Designing an antibody Fv against a DUF4174 protein

The target is a DUF4174 domain-containing protein from Algoriphagus, possibly a single domain of it: MIRLGIIGLVLVTWILQAEQGMELKDFRWENRVLILRDVQLGEINEDDFKERKLVYVQFLSDTLSATNFEGEIEPESFKEFLDIRPTENWFLIGLDGGLKSKGSKLPKISDIFRIIDAMPMRQSEMRKGKKDGKF

The starting Fv, numbered sequentially along each chain, is: VH: EVQLVESGGGLVQPGGSLRLSCAASGYDFSDSVHHWVRQAPGKGLEWVARVDAKRGKTSYNQKFKGRFTLSVDNSKNTAYLQMNSLRAEDTAVYYCARYQLHWWGQGTLVTVSS VL: DIQMTQSPSSLSASVGDRVTITCRSSQSKKDKKYSESPHWYQQKPGKAPKLLIYTTSNLKSGVPSRFSGSGSGTDFTLTISSLQPEDFATYFCSQRFRTSWTFGQGTKVEIK

Folding the sequences together gives this model.
Amino acid sequence: MIRLGIIGLVLVTWILQAEQGMELKDFRWENRVLILRDVQLGEINEDDFKERKLVYVQFLSDTLSATNFEGEIEPESFKEFLDIRPTENWFLIGLDGGLKSKGSKLPKISDIFRIIDAMPMRQSEMRKGKKDGKF
Amino acid sequence: EVQLVESGGGLVQPGGSLRLSCAASGYDFSDSVHHWVRQAPGKGLEWVARVDAKRGKTSYNQKFKGRFTLSVDNSKNTAYLQMNSLRAEDTAVYYCARYQLHWWGQGTLVTVSS
Amino acid sequence: DIQMTQSPSSLSASVGDRVTITCRSSQSKKDKKYSESPHWYQQKPGKAPKLLIYTTSNLKSGVPSRFSGSGSGTDFTLTISSLQPEDFATYFCSQRFRTSWTFGQGTKVEIK
């Protein structure tokens, strides 16, 4: 019984984990995240976002409406983040998972990029990319 | 410039197998999700499968599960669609696409006929 | 399973006409949170589909402004405000649901 229960539990857990989309916390050390509530980015320059490891996740009327993330998003974790922060409509999450900037009116995307480009970790990425010939 | 070039189409008998290739250039292949979409002559578009090689995940249209297998070779910047147990209804142009179906190749024709 | 029902299946129109194509998603209430905004594609004979509009209403760069998209919930619309000779083609909508995609059956726009 114990061996069958352990094997069955592991299999079920593995299947459930394989089918779940990425939660907000899963982006830590993978991507910077721009969370949007009832505001829209429109067309983006893909290379500008990739250079900065920037993913956006846009909600309209509590429904996931757009993202540049090519994998599956698990929307509930983002909704939980938004539900306890009712007064802002955009949030910039750093690579470390920390909230770096927020506001009600979405600024120009170039202003978001300026905020990211001033971060010490981003500046280190740009120096490393130059030395390695990536850029 | 971004390019997706499909190859490997041709004439095959029912019950046969065929492997399609999608050679990619002009972007980082391993950082993108690749799709196969097919279109039977005179018919609409039908999504077949996708692969996210970076995260090790594939997804298939349930209609093709067990017959079609999607794989990648990152060293060749190439995605593959292995098609087995082919039927006449699998006759179609097969397109490779990238991202969220934003970029498309020109397609390769598969004809399944006696 | 999400189905996209496109209407009409075909239409005949003249240059200068306003053309409207609709797409309806069959998503259930419990699946709503996973349904992303749809895309619209144009396909000419012998060519690959071309993205026109992404996420309901965002015009792809280089697409003429006579194309527009709108909609919410389960009902979405592509509009061509003044049909041009190069617009005679088949149009498709698509919707992503989690890690799978579904297309409408297509709308063929023909010259009257």

All structures and binding outcomes here are computed predictions, not laboratory measurements.

The first trial is VH K57->W, after which the binder is predicted to show a large gain in affinity. With lysine at this CDR-H2 position, the starting design has no reliable placement on the target. The tryptophan rests against target W14 and Q17, and its broad ring plausibly offers an anchoring surface that a flexible lysine cannot. This variant becomes the parent sequence, the best design so far, on which further substitutions are made.

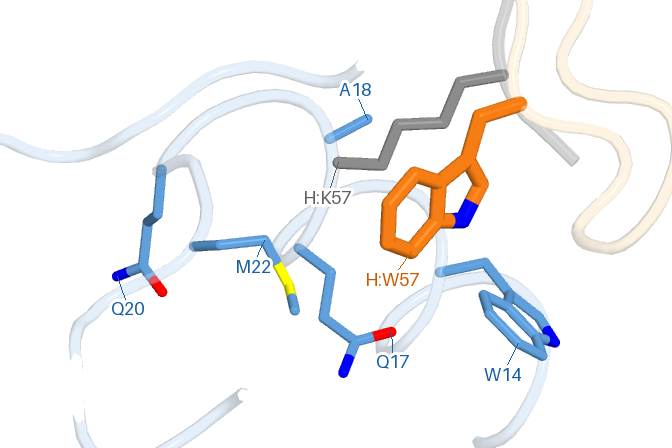
VH K57->W near target W14, Q17 and A18, with the old side chain in gray, the new one in orange and target residues in blue. Each close-up shows one of several predicted models, with close polar atoms joined by dashes; the text goes by what most predictions agree on, which may be fewer bonds.

With VH R50->Y/VL R96->P, there is reason to expect much weaker binding. In the parent, VH R50 in CDR-H2 only grazes target E70 and G71, while VL R96 in CDR-L3 hydrogen bonds to the backbone of target F69 and G71. The variant cannot be placed with confidence. It loses positive charge beside an acidic loop, and proline cannot donate hydrogen bonds, but the two substitutions cannot be judged separately. The parent stays.

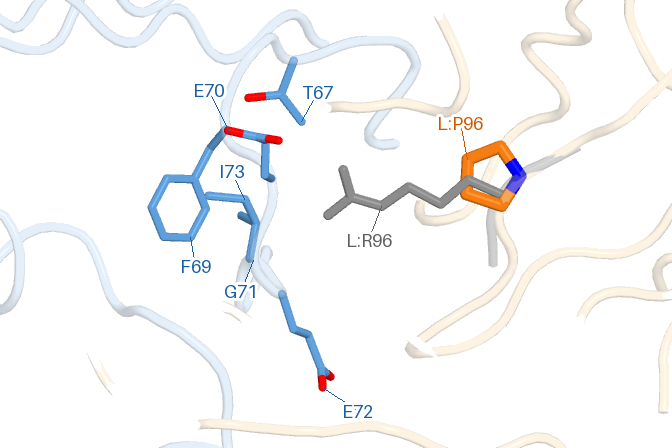
VL R96->P, overlaid on the parent's pose, beside target F69, E70 and G71.

For VH Y99->T/VL S37->G, the prediction is worse binding. VH Y99 in CDR-H3 lies against target E46, N68 and E70, whereas threonine just reaches E70. VL S37 in CDR-L1 hydrogen bonds to the backbone of target S65, whereas glycine makes no lasting contact. The binder shifts, losing hydrogen bonds from VH V33, VH Q100 and VL K33 to target E70, T67 and L64, respectively. Either the smaller CDR-H3 side chain or a looser CDR-L1 could be responsible, and neither substitution is kept.

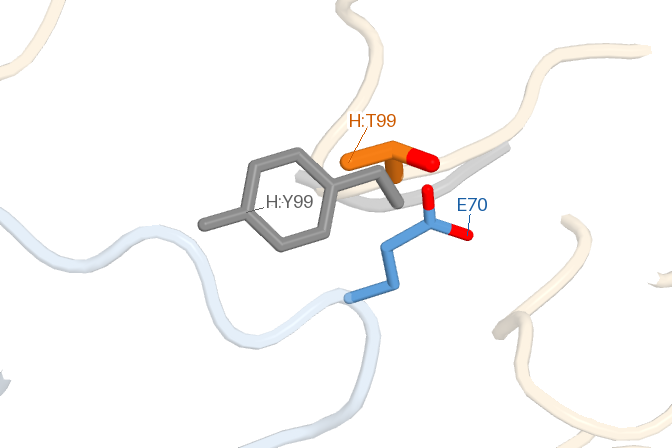
VH Y99->T near target E70, with the parent overlaid on the variant's pose.

Bearing VL T99->W, the binder is predicted to bind much less strongly. This CDR-L3 threonine sits against target E72, and with tryptophan there the model finds no dependable binding position. A likely inference is that the ring is too bulky to fit beside the target loop in the existing arrangement. Threonine stays.

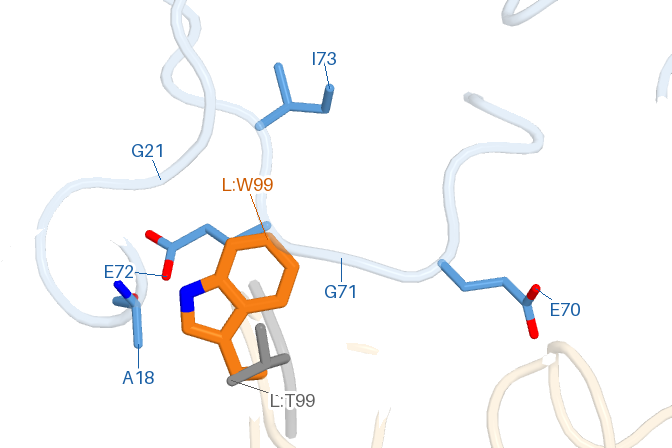
VL T99->W, overlaid on the parent's pose, near target E70, G71 and E72.

The binder is next changed by VL K32->Q/VL R96->A, and what follows is a severe impairment of predicted binding. VL K32 in CDR-L1 only brushes target T63, while alanine cannot reproduce the hydrogen bonds from VL R96 to target F69 and G71. The placement becomes uncertain and the pair is discarded. Both variants lacking R96 fare similarly, which casts suspicion on its loss, although each carries a second substitution.

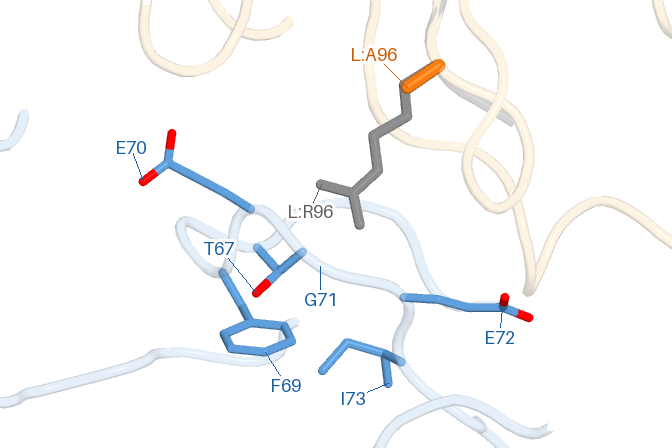
VL R96->A, overlaid on the parent's pose, beside target F69, G71 and neighboring residues.

With VL Y54->K, modelled binding deteriorates relative to the parent. This framework tyrosine hydrogen bonds to the backbone of target I44, while lysine holds no consistent contact. Elsewhere, VL E36 gains contact with target L64, but VL Y34 loses its hold on L64 and I73. Although target E43 is nearby, positive charge apparently does not replace a hydroxyl positioned by a rigid ring. Tyrosine is retained.

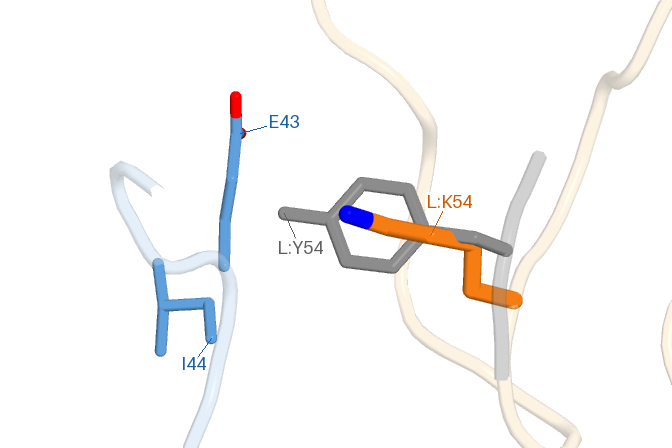
VL Y54->K beside target E43 and I44.

After VL Y34->A, the binder is expected to lose affinity. In CDR-L1, this tyrosine lies against the nonpolar target residues L64 and P75 and hydrogen bonds to the backbone of I73. Alanine does neither. The binder moves, and VH Y99 parts from target E46 while VL K33 loses its backbone bond to L64. Tyrosine seems to suit this patch by combining a nonpolar face with a polar tip, and it stays.

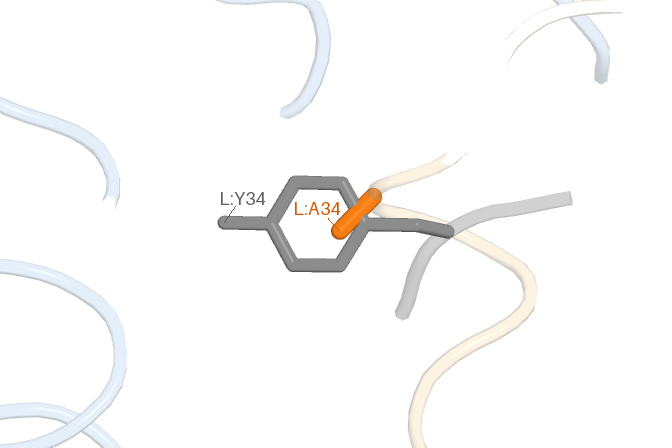
VL Y34->A, with the parent overlaid on the variant's pose and no target residue close enough to draw.

With VH V33->T/VL N58->I, there is reason to expect much stronger binding. VH V33 in CDR-H1 already touches target E70 and bonds to it through its own backbone. Threonine, similar in shape, preserves this and adds a side-chain hydrogen bond. In CDR-L2, isoleucine lies against target G42 and E43 as asparagine did, but with a more nonpolar surface. Target E19 also gains a salt bridge with VH R50 and contact with VH W57. Neither substitution can be credited alone, and both enter the new parent sequence.

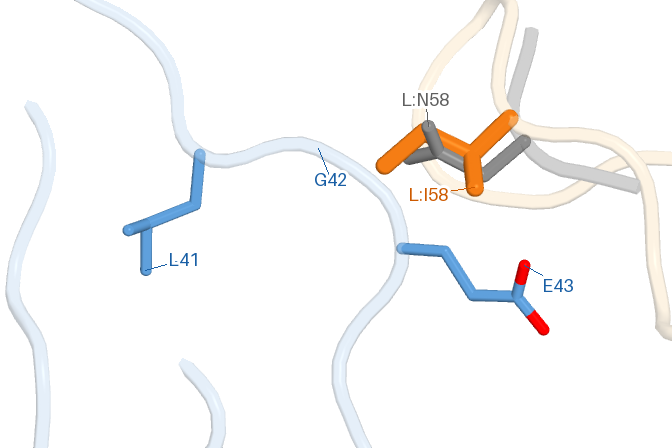
VL N58->I beside target L41, G42 and E43.

For VL T99->W on this new parent, the prediction is far worse binding. Threonine now rests against both target G71 and E72, and tryptophan again leaves the complex without a trustworthy geometry. The same problem of bulk probably applies, so the parent stands.

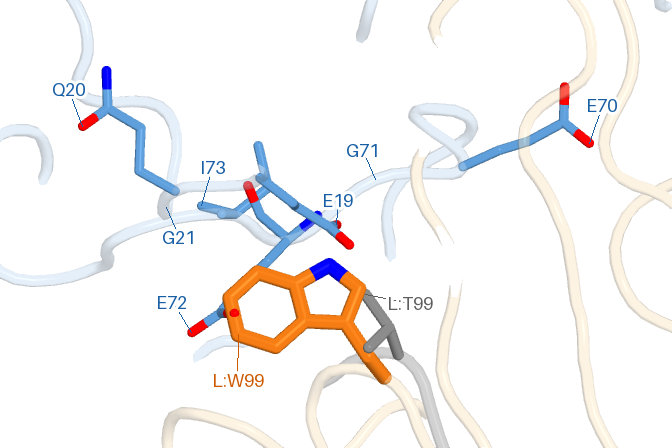
VL T99->W, overlaid on the parent's pose, near target E19, G71 and E72.

Bearing VH D31->R, the binder is predicted to hold the target much less strongly. The backbone of this CDR-H1 aspartate hydrogen bonds to target K50, while arginine only skims K50 and E70. New contacts form elsewhere with target E43, E46 and A66, but the salt bridges from VH R50 to target E19 and from VL K33 to target E74 disappear, as does the contact of VL Y34 with L64. Placing a positive charge beside a lysine plausibly unsettles the interface, however acidic the wider surface is. Aspartate stays.

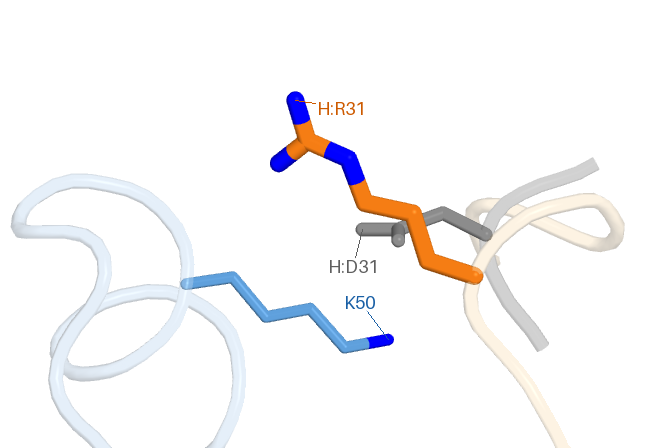
VH D31->R beside target K50.

The binder is then changed by VH Y99->F, with essentially no net effect on predicted binding. Tyrosine contacts target E46 and E70, and phenylalanine keeps only the E46 contact. Meanwhile, VL Y54 and VL S61 gain contacts with target E43. The hydroxyl appears dispensable while the ring remains, but removing it offers no advantage and the parent is unchanged.

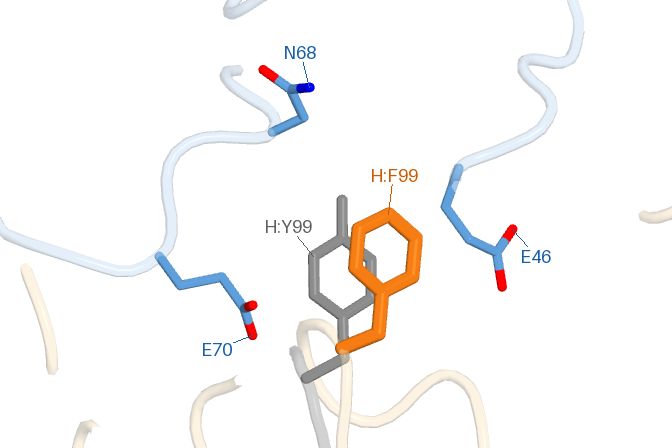
VH Y99->F among target E46, N68 and E70.

With VH R55->Q, modelled binding falls below that of the parent. This CDR-H2 arginine makes slight contact with target E30, and glutamine instead makes slight contact with W14. VH R50 gains a hydrogen bond to the backbone of target E70, but both it and VH W57 lose their contacts with E19. Attraction to E30 may help position the loop, though so light a contact explains the result only in part. Arginine is kept.

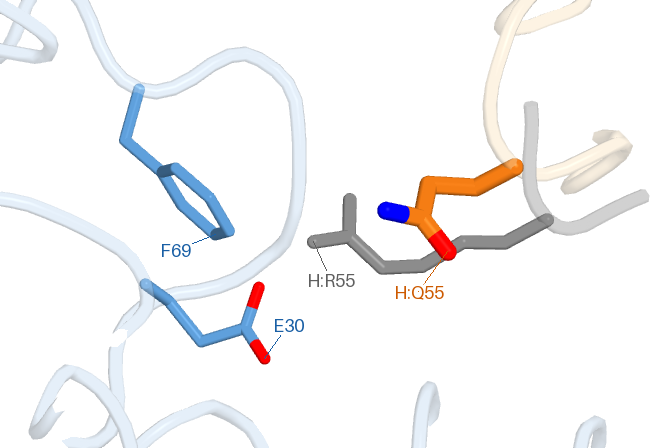
VH R55->Q near target E30 and F69.

After VH H102->R, the binder is expected to gain affinity. The CDR-H3 histidine has no persistent contact, and arginine only just reaches target I44. The backbones of VH Q100 and VL S61 gain hydrogen bonds to target E70 and E43, respectively, while VH Y99 loses contact with E70. The direct contact hardly explains the gain, but a positive charge may be welcome near target E43 and E46. This variant becomes the parent sequence.

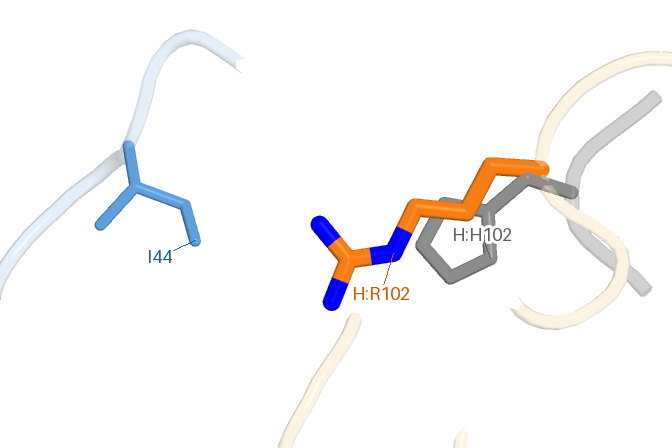
VH H102->R near target I44.

With VL T99->W on this parent, there is reason to expect weaker binding. Where threonine meets target G71 and E72, tryptophan lies against Q20, G21, E72 and E74, and the binder shifts. VH S32 and T33 form new hydrogen bonds to target E70, and T33 also to E72. However, T33 loses its original backbone bond and close fit to E70, and VH D31 loses its bond to K50. The ring seems to find room only by displacing the binder, so it is not adopted.

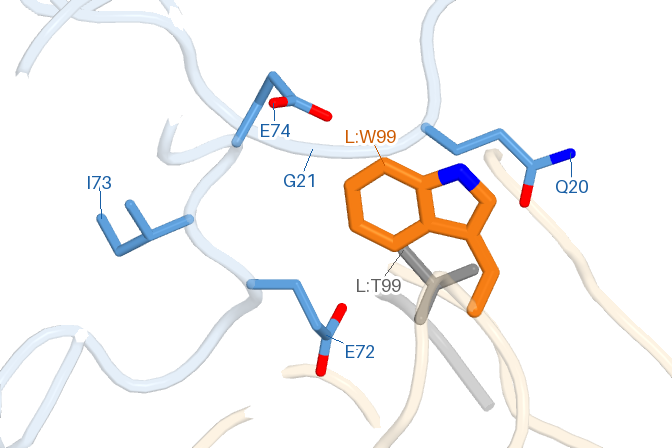
VL T99->W near target Q20, G21, E72 and E74, with the parent overlaid on the variant's pose.

For VH T58->S/VL E36->G, the prediction is no appreciable difference in binding. VH T58 in CDR-H2 loses its marginal contact with target E19, and the contact of VL E36 in CDR-L1 with target S65 becomes faint. Hydrogen bonds appear from VH R102 to target I44 and from VL S35 to target T63. Against these, VH W57 loses contacts with target Q17 and A18, and VL S37 loses its backbone bond to S65. Gains and losses may roughly cancel, and the parent stays.

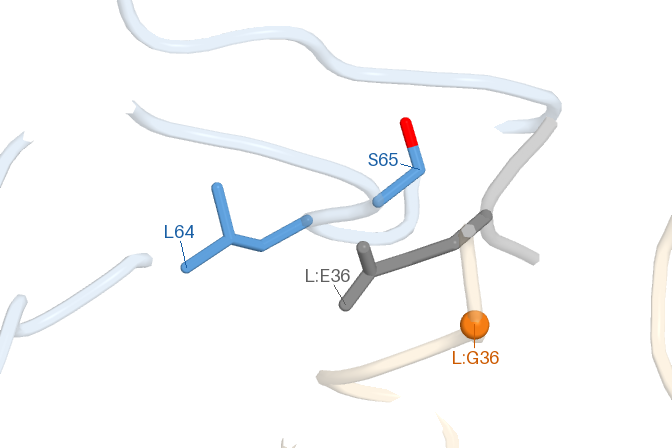
VL E36->G beside target L64 and S65.

Bearing VH Y99->T, this time alone, the binder is predicted to bind less strongly. Tyrosine spans target E46 and K50, while threonine reaches only E46. VH R102 gains a salt bridge to E46 and VL R96 a hydrogen bond to the backbone of E70, but VH T33, R50 and W57 lose bonds to target E70, E19 and Q17, respectively. Since phenylalanine was tolerated earlier, the ring appears to matter more than a hydroxyl here. Tyrosine stays.

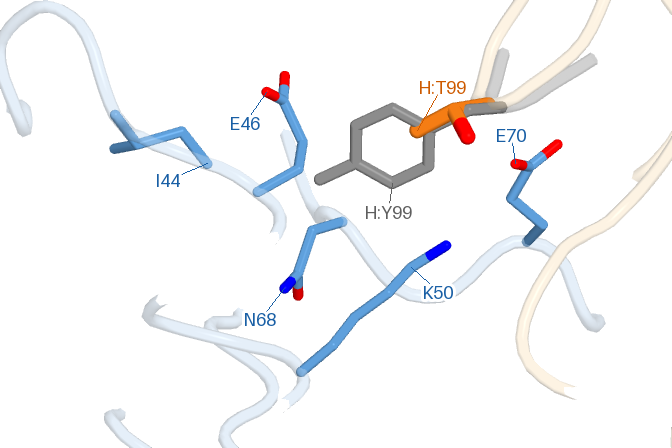
VH Y99->T among target E46, K50, N68 and E70.

The best design overall carries VH V33->T/VH K57->W/VH H102->R/VL N58->I. It has a confidently modelled interface and is predicted to bind far better than the start.

Its sequence is: VH: EVQLVESGGGLVQPGGSLRLSCAASGYDFSDSTHHWVRQAPGKGLEWVARVDAKRGWTSYNQKFKGRFTLSVDNSKNTAYLQMNSLRAEDTAVYYCARYQLRWWGQGTLVTVSS VL: DIQMTQSPSSLSASVGDRVTITCRSSQSKKDKKYSESPHWYQQKPGKAPKLLIYTTSILKSGVPSRFSGSGSGTDFTLTISSLQPEDFATYFCSQRFRTSWTFGQGTKVEIK

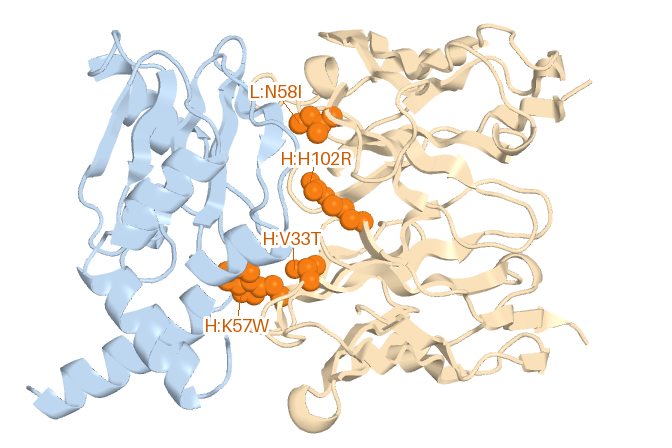
The whole final complex, with the target in pale blue, the binder in pale orange and side chains that differ from the start as orange spheres.

Against this target, the predictions favor aromatic side chains at particular sites: tryptophan at VH 57 against target Q17 to E19, tyrosine or phenylalanine at VH 99 by target E46, and tyrosines at VL 34 and VL 54, which bond to the backbone of target I73 and I44. They also favor VH T33 at target E70 together with VL I58 at target G42 and E43, and a compact VL T99 against target G71 and E72. Backbone pairing of VL K33, S35 and S37 with target L64 and S65 helps form the modelled interface, as do hydrogen bonds from VH Q100 and VL R96 to the target loop from T67 to G71.

The favored design also meets the target's glutamates with positive charges: VH R50 at E19, VH K54 and R55 at E30, VH R98 at E46, VL R98 at E72 and VL K33 at E74, though most are not tested individually. Arginine is preferred to histidine at VH 102 as well. The predictions argue against arginine at VH 31 beside target K50, lysine at VL 54, glutamine at VH 55, tryptophan at VL 99, and small side chains in place of the rings at VH 99 and VL 34. Less directly, they advise against giving up VL R96.